The target is a putative isochorismatase family protein from Euryarchaeota.

Target sequence: MPKRSNLSPKRSALIVVDMQNDFCMKEGALYIKGAEEIFGNTRKAIEEARISKVKVIFTQDWHEEDDPEFDIWPKHCVRDTWGSEIIEVLGLSKEDHKIKKRKYSAFFGTDLDLFLKENGIEDLVICGVMTNICVLHTAGDASMRGYNVFILKDCVKAPSDYEEEYALKHMENVFNAKVIRSDEI

Starting minibinder sequence: RVAGLSEADRDQVARLLRKASEQGLFKNPYITFTEEQEERAKRDPAFLESQVRHVMSPEVEEFLARR

Predicted complex (target, then binder):
Amino acid sequence: MPKRSNLSPKRSALIVVDMQNDFCMKEGALYIKGAEEIFGNTRKAIEEARISKVKVIFTQDWHEEDDPEFDIWPKHCVRDTWGSEIIEVLGLSKEDHKIKKRKYSAFFGTDLDLFLKENGIEDLVICGVMTNICVLHTAGDASMRGYNVFILKDCVKAPSDYEEEYALKHMENVFNAKVIRSDEI
Amino acid sequence: RVAGLSEADRDQVARLLRKASEQGLFKNPYITFTEEQEERAKRDPAFLESQVRHVMSPEVEEFLARR
Repeated sequence: MPKRSNLSPKRSALIVVDMQNDFCMKEGALYIKGAEEIFGNTRKAIEEARISKVKVIFTQDWHEEDDPEFDIWPKHCVRDTWGSEIIEVLGLSKEDHKIKKRKYSAFFGTDLDLFLKENGIEDLVICGVMTNICVLHTAGDASMRGYNVFILKDCVKAPSDYEEEYALKHMENVFNAKVIRSDEI
Repeated sequence: RVAGLSEADRDQVARLLRKASEQGLFKNPYITFTEEQEERAKRDPAFLESQVRHVMSPEVEEFLARR
């Protein structure tokens, strides 16, 4: 199988964006239709990352009850609630690093960049939800900070096919991200 | 607005939200309302209140205005 990325495990991290109950479970406050379709591929990507000694980082929307974002969105991923927990099917491990965020980008107002620099990370493999919001904004910030960005197109989900396809094209053409399948890593 | 409603009226609001979602009538295209969310709304009025704040369906608005 050809390697399309030439990734080094020591300099690579898998970032799993906001795979939380409120986005991914059908009773979640901001459920994404079809989120379940990426669960298997995402779990497998996490397992392969661990086997290969690639850092696995989970991000979580982590809002206060009065977060101004709730002017736009229903209350979701409120800190310390079921909605804010990462979905169980992904097999979260104690070894996995977690980034709690209040905005779309996982870089905004967090220590993600510091963590990546401290671990010598240069290549970011990004998956999770929503493709056109938190994934897109995280990829944009990563690109602007000089990281090599890879998007697992079979491990991301947006609310519609249009938004999914547009976001992937935008990240590829505007952020210079490599859009690949999880089995090409 | 849903805090003062009877249980039956809250259930009807949740049913109307599900109908509007199935018909694609929400102004915010990122909001859906599933059968599972309807069941959650029956046991959690605060959840229903949060959802209603972001729904612009005419049927839901008319129902609430009459209550």

All structures here are computer models, and the binding effects are predicted from their interfaces rather than measured.

The first trial, R40->M + R53->M, is predicted to bind more weakly than the starting design. R40, on the binder's second helix, forms a salt bridge with target D22 and a hydrogen bond to the backbone of target E27. Methionine can make neither and only rests against E27. Binder R53, on the third helix, merely grazes the target, and M53 has no lasting contact. Binder S50 also loses its hydrogen bond to the target K75 backbone. The lost salt bridge is a likely cause, though the paired mutations cannot be separated.

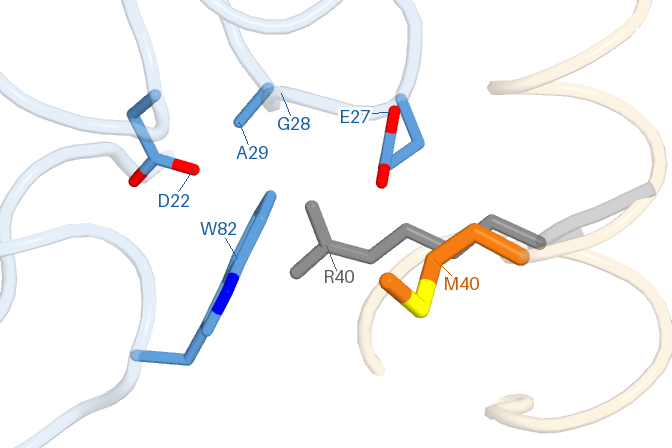
R40->M near target D22, E27 and G28, with the old side chain in gray, the new one in orange and target residues in blue. Each close-up shows one of several predicted models, with close polar atoms joined by dashes; the discussion ignores those that don't recur across predictions.

F47->D scores below the starting design. F47 sits on the binder's third helix and packs against target A29, which the aspartate hardly reaches. A phenyl ring suits alanine's methyl group, whereas a short, charged side chain probably leaves that nonpolar spot uncovered.

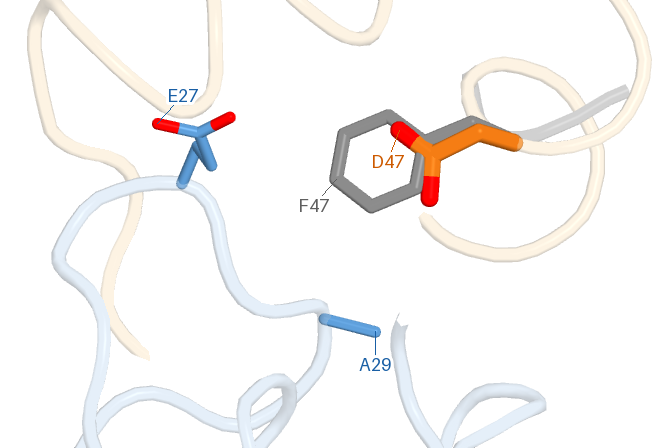
F47->D beside target E27 and A29.

With R40->L, predicted binding is weaker. Leucine gives up both the salt bridge to target D22 and the hydrogen bond to the E27 backbone, keeping only a glancing contact with E27. Because this mutation comes alone, it is more direct evidence that the site favors arginine's reach and positive charge.

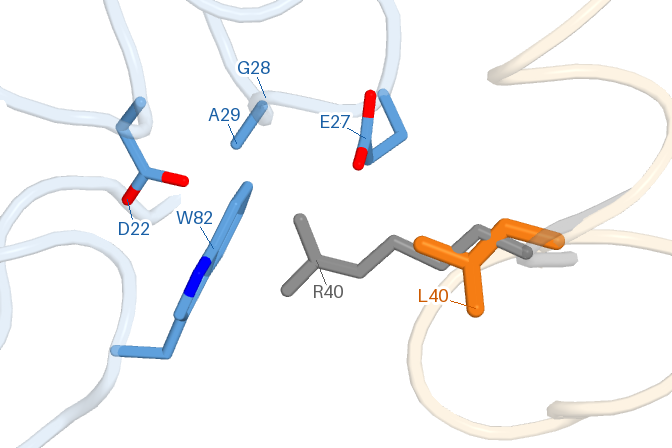
R40->L with target D22, E27, G28, A29 and W82.

E36->Q is expected to enhance affinity, and the variant becomes the current lead. This residue on the binder's second helix lies against target K26 and E27 both before and after, so the contacts alone do not explain the gain. One plausible reading is electrostatic: glutamine keeps the length of glutamate while removing a negative charge next to the acidic E27.

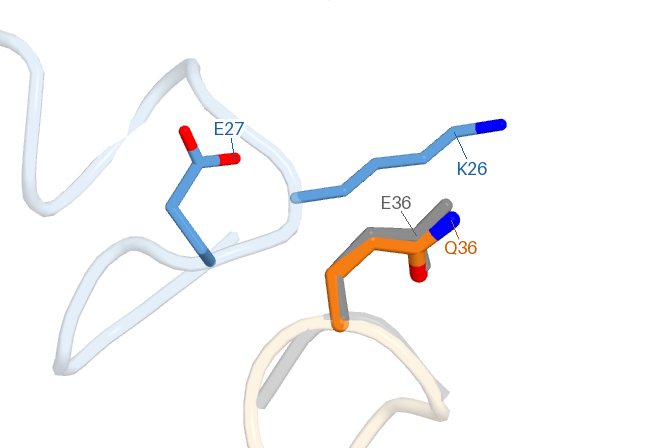
E36->Q next to target K26 and E27.

Adding Q37->M gives a design that scores above the current lead and replaces it. Binder Q37, also on the second helix, packs against target E27 and hydrogen bonds to the G28 backbone. Methionine keeps the packing and drops the bond, while binder N28 loses its contact with target W73. The gain despite these losses suggests that a flexible, nonpolar chain fits here better than an amide, which must shed water to make its bond.

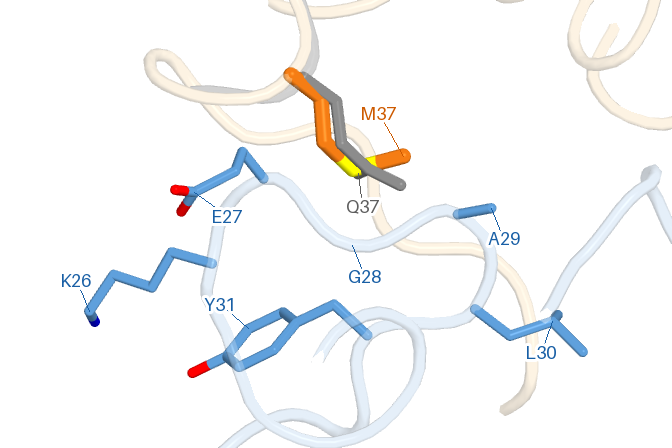
Q37->M along the target loop from K26 to Y31.

S50->D + H54->P is predicted to bind much more weakly than the current lead. Both positions are on the binder's third helix. S50 hydrogen bonds to the backbone of target K75, while H54 bonds to the backbones of F70 and W73 and packs along D71 through P74. The variant cannot be placed on the target with confidence, so its contacts are unknown. Proline removes the imidazole and tends to disrupt helices, but the aspartate may share the blame.

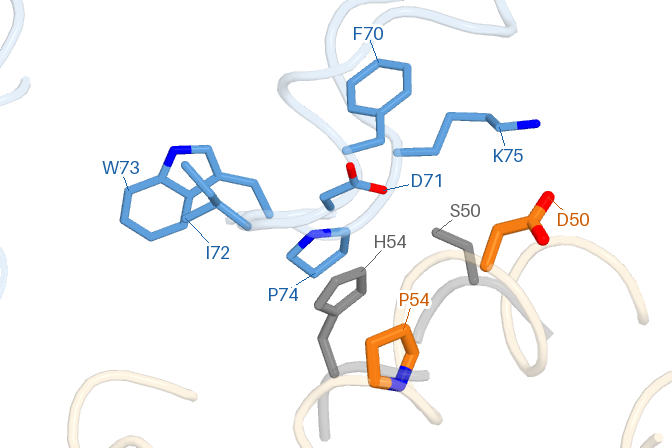
S50->D + H54->P, laid onto the earlier design's pose, with target F70 through K75.

Predicted binding is weaker for P29->H + M37->H. In the binder's loop, P29 rests on target P159, whereas H29 contacts and hydrogen bonds to E163, as binder Y30 now does too. H37 stays against target E27 and adds bonds to the K26 and G28 backbones. Meanwhile, binder H54 loses its packing with target D71 and I72. The new polar contacts may not repay the lost packing and the removal of proline and methionine, although neither mutation is isolated.

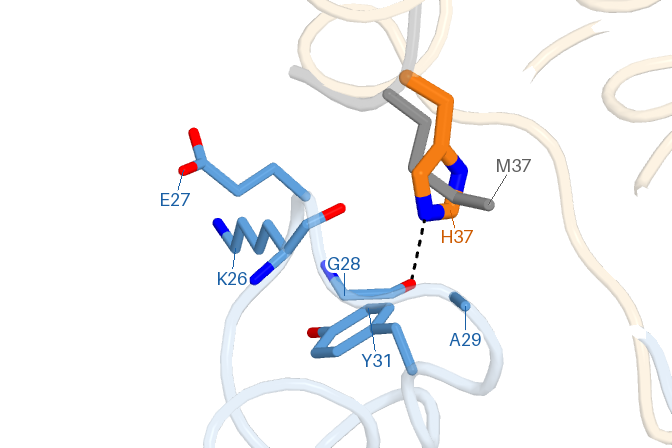
M37->H near target K26, E27, G28, A29 and Y31.

T32->F + R40->T is expected to reduce affinity sharply. At binder loop position 32, phenylalanine keeps threonine's contact with target Y31 and extends to K33. T40, however, scarcely meets target E27, and arginine's salt bridge to D22 and backbone hydrogen bond are gone. This fits the earlier replacements of R40, but the phenylalanine's own effect remains unknown.

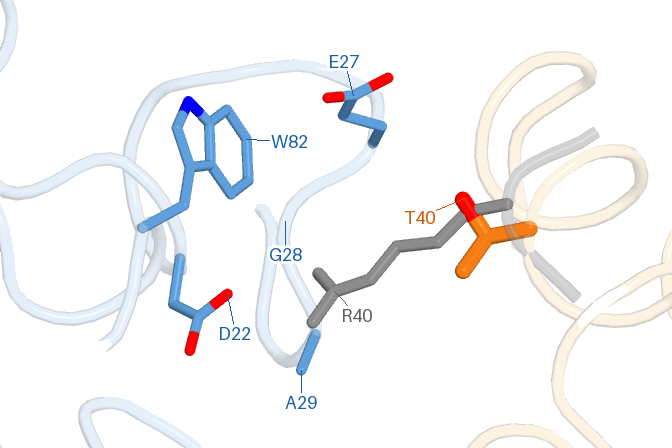
R40->T with target D22, E27, G28, A29 and W82.

E7->P + Q51->H is predicted to bind more tightly, and both mutations join Q36 and M37 in the current lead. Position 7, on the binder's first helix, has no persistent target contact in either form. On the third helix, H51 retains glutamine's hydrogen bond to the target A29 backbone and its packing against P74, and now packs against A29 too. Elsewhere, binder N28 gains a bond to the target I72 backbone and contact with W73, and binder Y30 picks up a bond to E163. A flat ring that can hydrogen bond plausibly suits the space between A29 and P74, but an indirect contribution from the proline cannot be excluded.

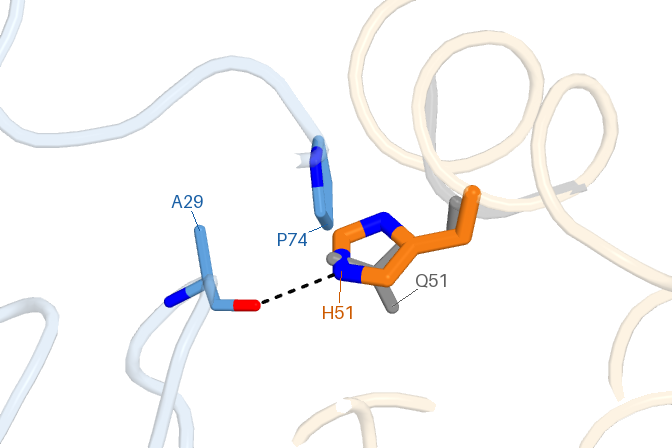
Q51->H with target A29 and P74.

Y30->H scores below the current lead. From the binder's loop, Y30 packs against target W73, I133, P159 and E163, and hydrogen bonds to E163. Histidine preserves all of this except the contact with I133. The smaller, more polar ring probably fills this largely hydrophobic patch less well, even with the hydrogen bond intact.

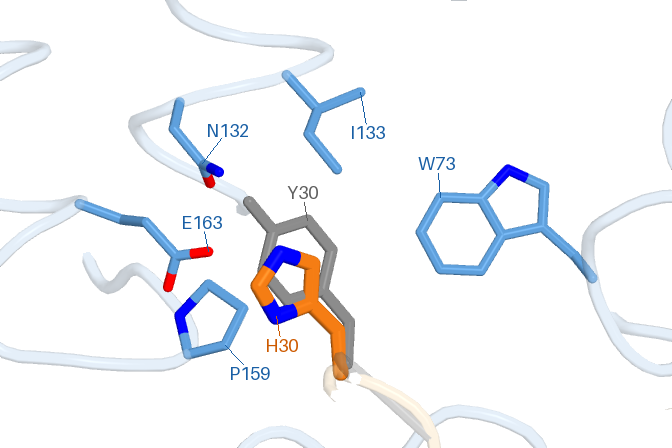
Y30->H among target W73, N132, I133, P159 and E163.

The N28->F variant is predicted to bind more weakly. N28, in the same binder loop, hydrogen bonds to the backbone of target I72 and lies against W73. Phenylalanine packs against I72 instead and loses both original interactions. Although these neighbors have hydrophobic side chains, the useful partner appears to be the backbone, which a small amide can bond to and a phenyl ring cannot.

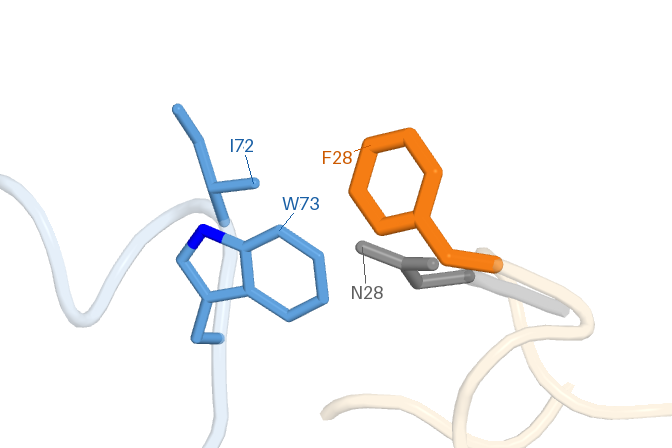
N28->F beside target I72 and W73.

F47->D, now made in the current lead, is again expected to reduce affinity. The packing against target A29 disappears, and the aspartate holds no consistent contact with the target. Binder R53 gains a hydrogen bond to the target F70 backbone, apparently without making up the difference. The same result in two backgrounds supports keeping a hydrophobic group over A29.

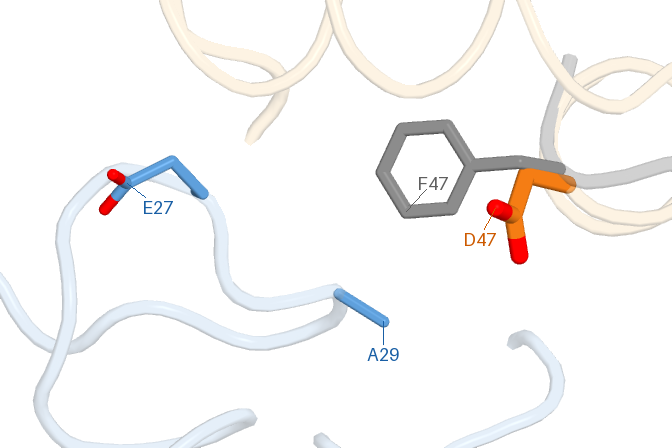
F47->D near target E27 and A29.

For M37->W, predicted binding is weaker. In the current lead, binder M37 packs against target E27 and A29, while tryptophan only brushes K26, E27 and G28. Binder T32, T34 and R40 gain some packing, but hydrogen bonds are lost from binder N28 to target I72, Y30 to E163, and T32 to Y31. The rigid indole seems unable to settle where methionine does, so hydrophobicity alone is probably not enough.

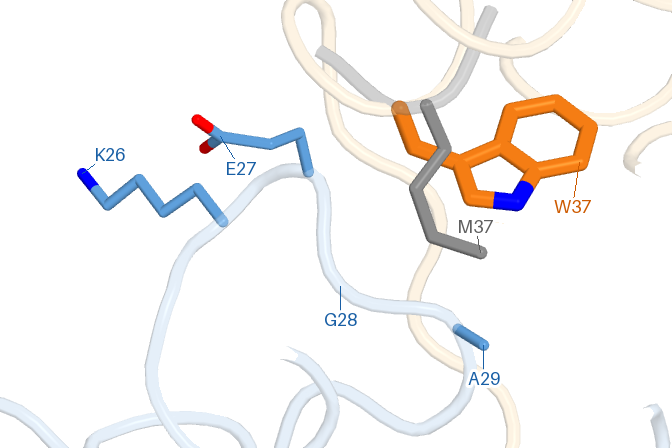
M37->W with target K26, E27, G28 and A29.

M37->Q, a return to the starting residue, scores far below the current lead. Glutamine restores the hydrogen bond to the target G28 backbone and stays against E27, but loses the contact with A29. This agrees with the earlier comparison in the opposite direction and suggests that methionine's nonpolar packing is worth more here than that bond.

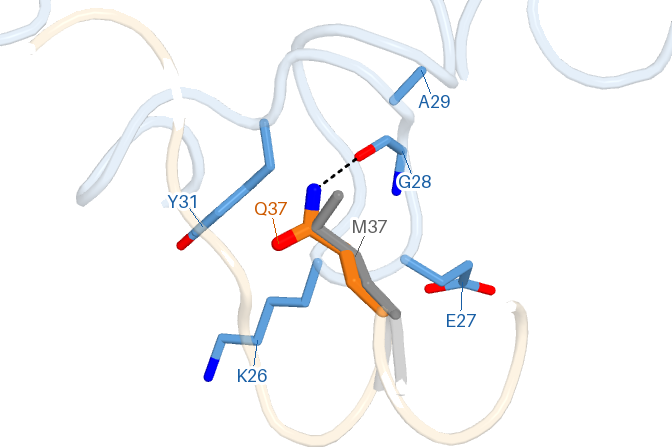
M37->Q along target K26, E27, G28, A29 and Y31.

Q36->N is expected to reduce affinity. Asparagine still touches target K26 and E27, and binder R40 gains packing against E27, but binder N28 and T32 lose their hydrogen bonds to the target I72 and Y31 backbones. The local contacts give no clear explanation. Since both side chains are neutral amides, glutamine's extra length or its greater preference for helices may be what matters.

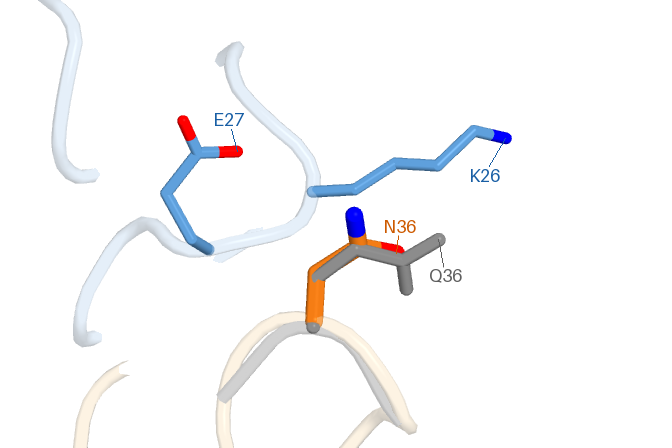
Q36->N next to target K26 and E27.

With N28->V, predicted binding is much weaker. Valine makes no sustained target contact, so the hydrogen bond to the I72 backbone and the packing against W73 both vanish. Binder H54 also loses contact with target D71. Like phenylalanine, valine lacks a polar group for the backbone, and its failure to pack against I72 in exchange may explain the larger drop.

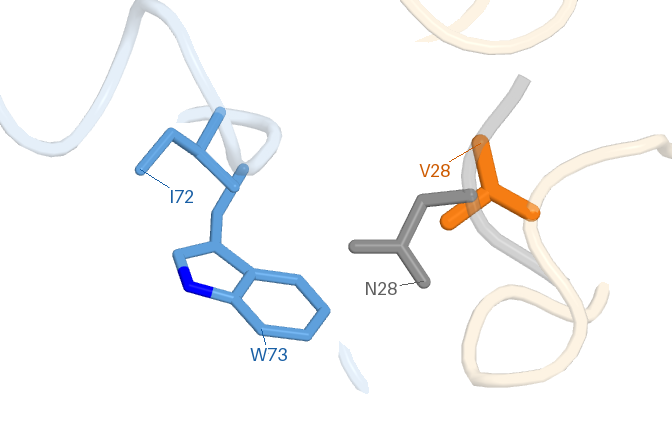
N28->V beside target I72 and W73.

H54->L scores below the current lead. Leucine still packs against target I72, W73 and P74, but loses histidine's contact with D71 and its hydrogen bonds to the F70 and W73 backbones. Binder N28 also comes away from target W73, and binder T32 loses its bond to the Y31 backbone. With no proline to complicate the comparison, this suggests that the site needs hydrogen bonding as well as bulk.

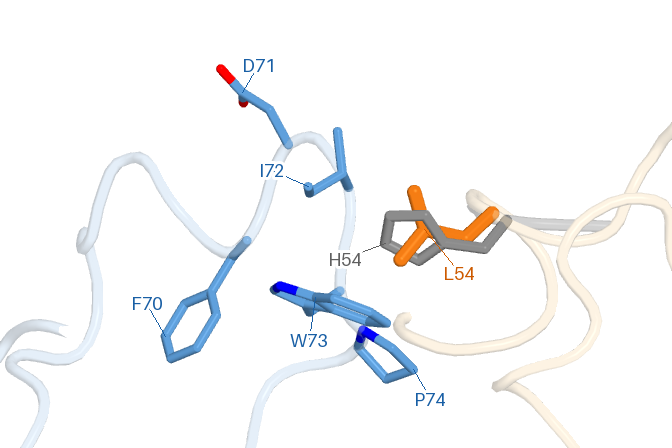
H54->L with target F70 through P74.

The best design overall carries E7->P + E36->Q + Q37->M + Q51->H. It is predicted to bind much more tightly than the starting design, and its interface is modelled with confidence.

Final sequence: RVAGLSPADRDQVARLLRKASEQGLFKNPYITFTEQMEERAKRDPAFLESHVRHVMSPEVEEFLARR

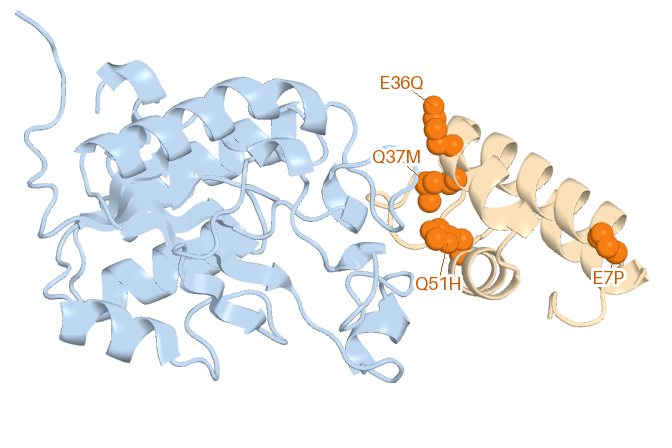
The whole final complex, with the target in pale blue, the binder in pale orange and the side chains that differ from the start as orange spheres.

The predictions favor a binder that grips two stretches of this target, D22 to Y31 and F70 to K75, largely through packing and hydrogen bonds to the backbone. Along the first stretch, they favor arginine at binder position 40 for the salt bridge to D22, a neutral glutamine at 36 beside K26 and E27, a flexible methionine at 37 against E27 and A29, and phenylalanine at 47 over A29. Histidine at 51 links the two stretches through A29 and P74, although its benefit is only seen together with P7.

Along the second stretch, they favor compact side chains that both pack and hydrogen bond, namely asparagine at binder position 28 and histidine at 54. Tyrosine at 30 extends the interface from target W73 to I133, P159 and E163. Binder I31, T32, T34 and S50 also contact the target, but none is tested alone.

The models disfavor removing the charge at binder position 40, putting aspartate at 47, shrinking the side chains at 30 or 36, and replacing N28 or H54 with nonpolar residues. At 37, they disfavor both a polar amide and a bulky indole. An added hydrogen bond does not by itself strengthen predicted binding, especially when it comes at the cost of well-fitted packing.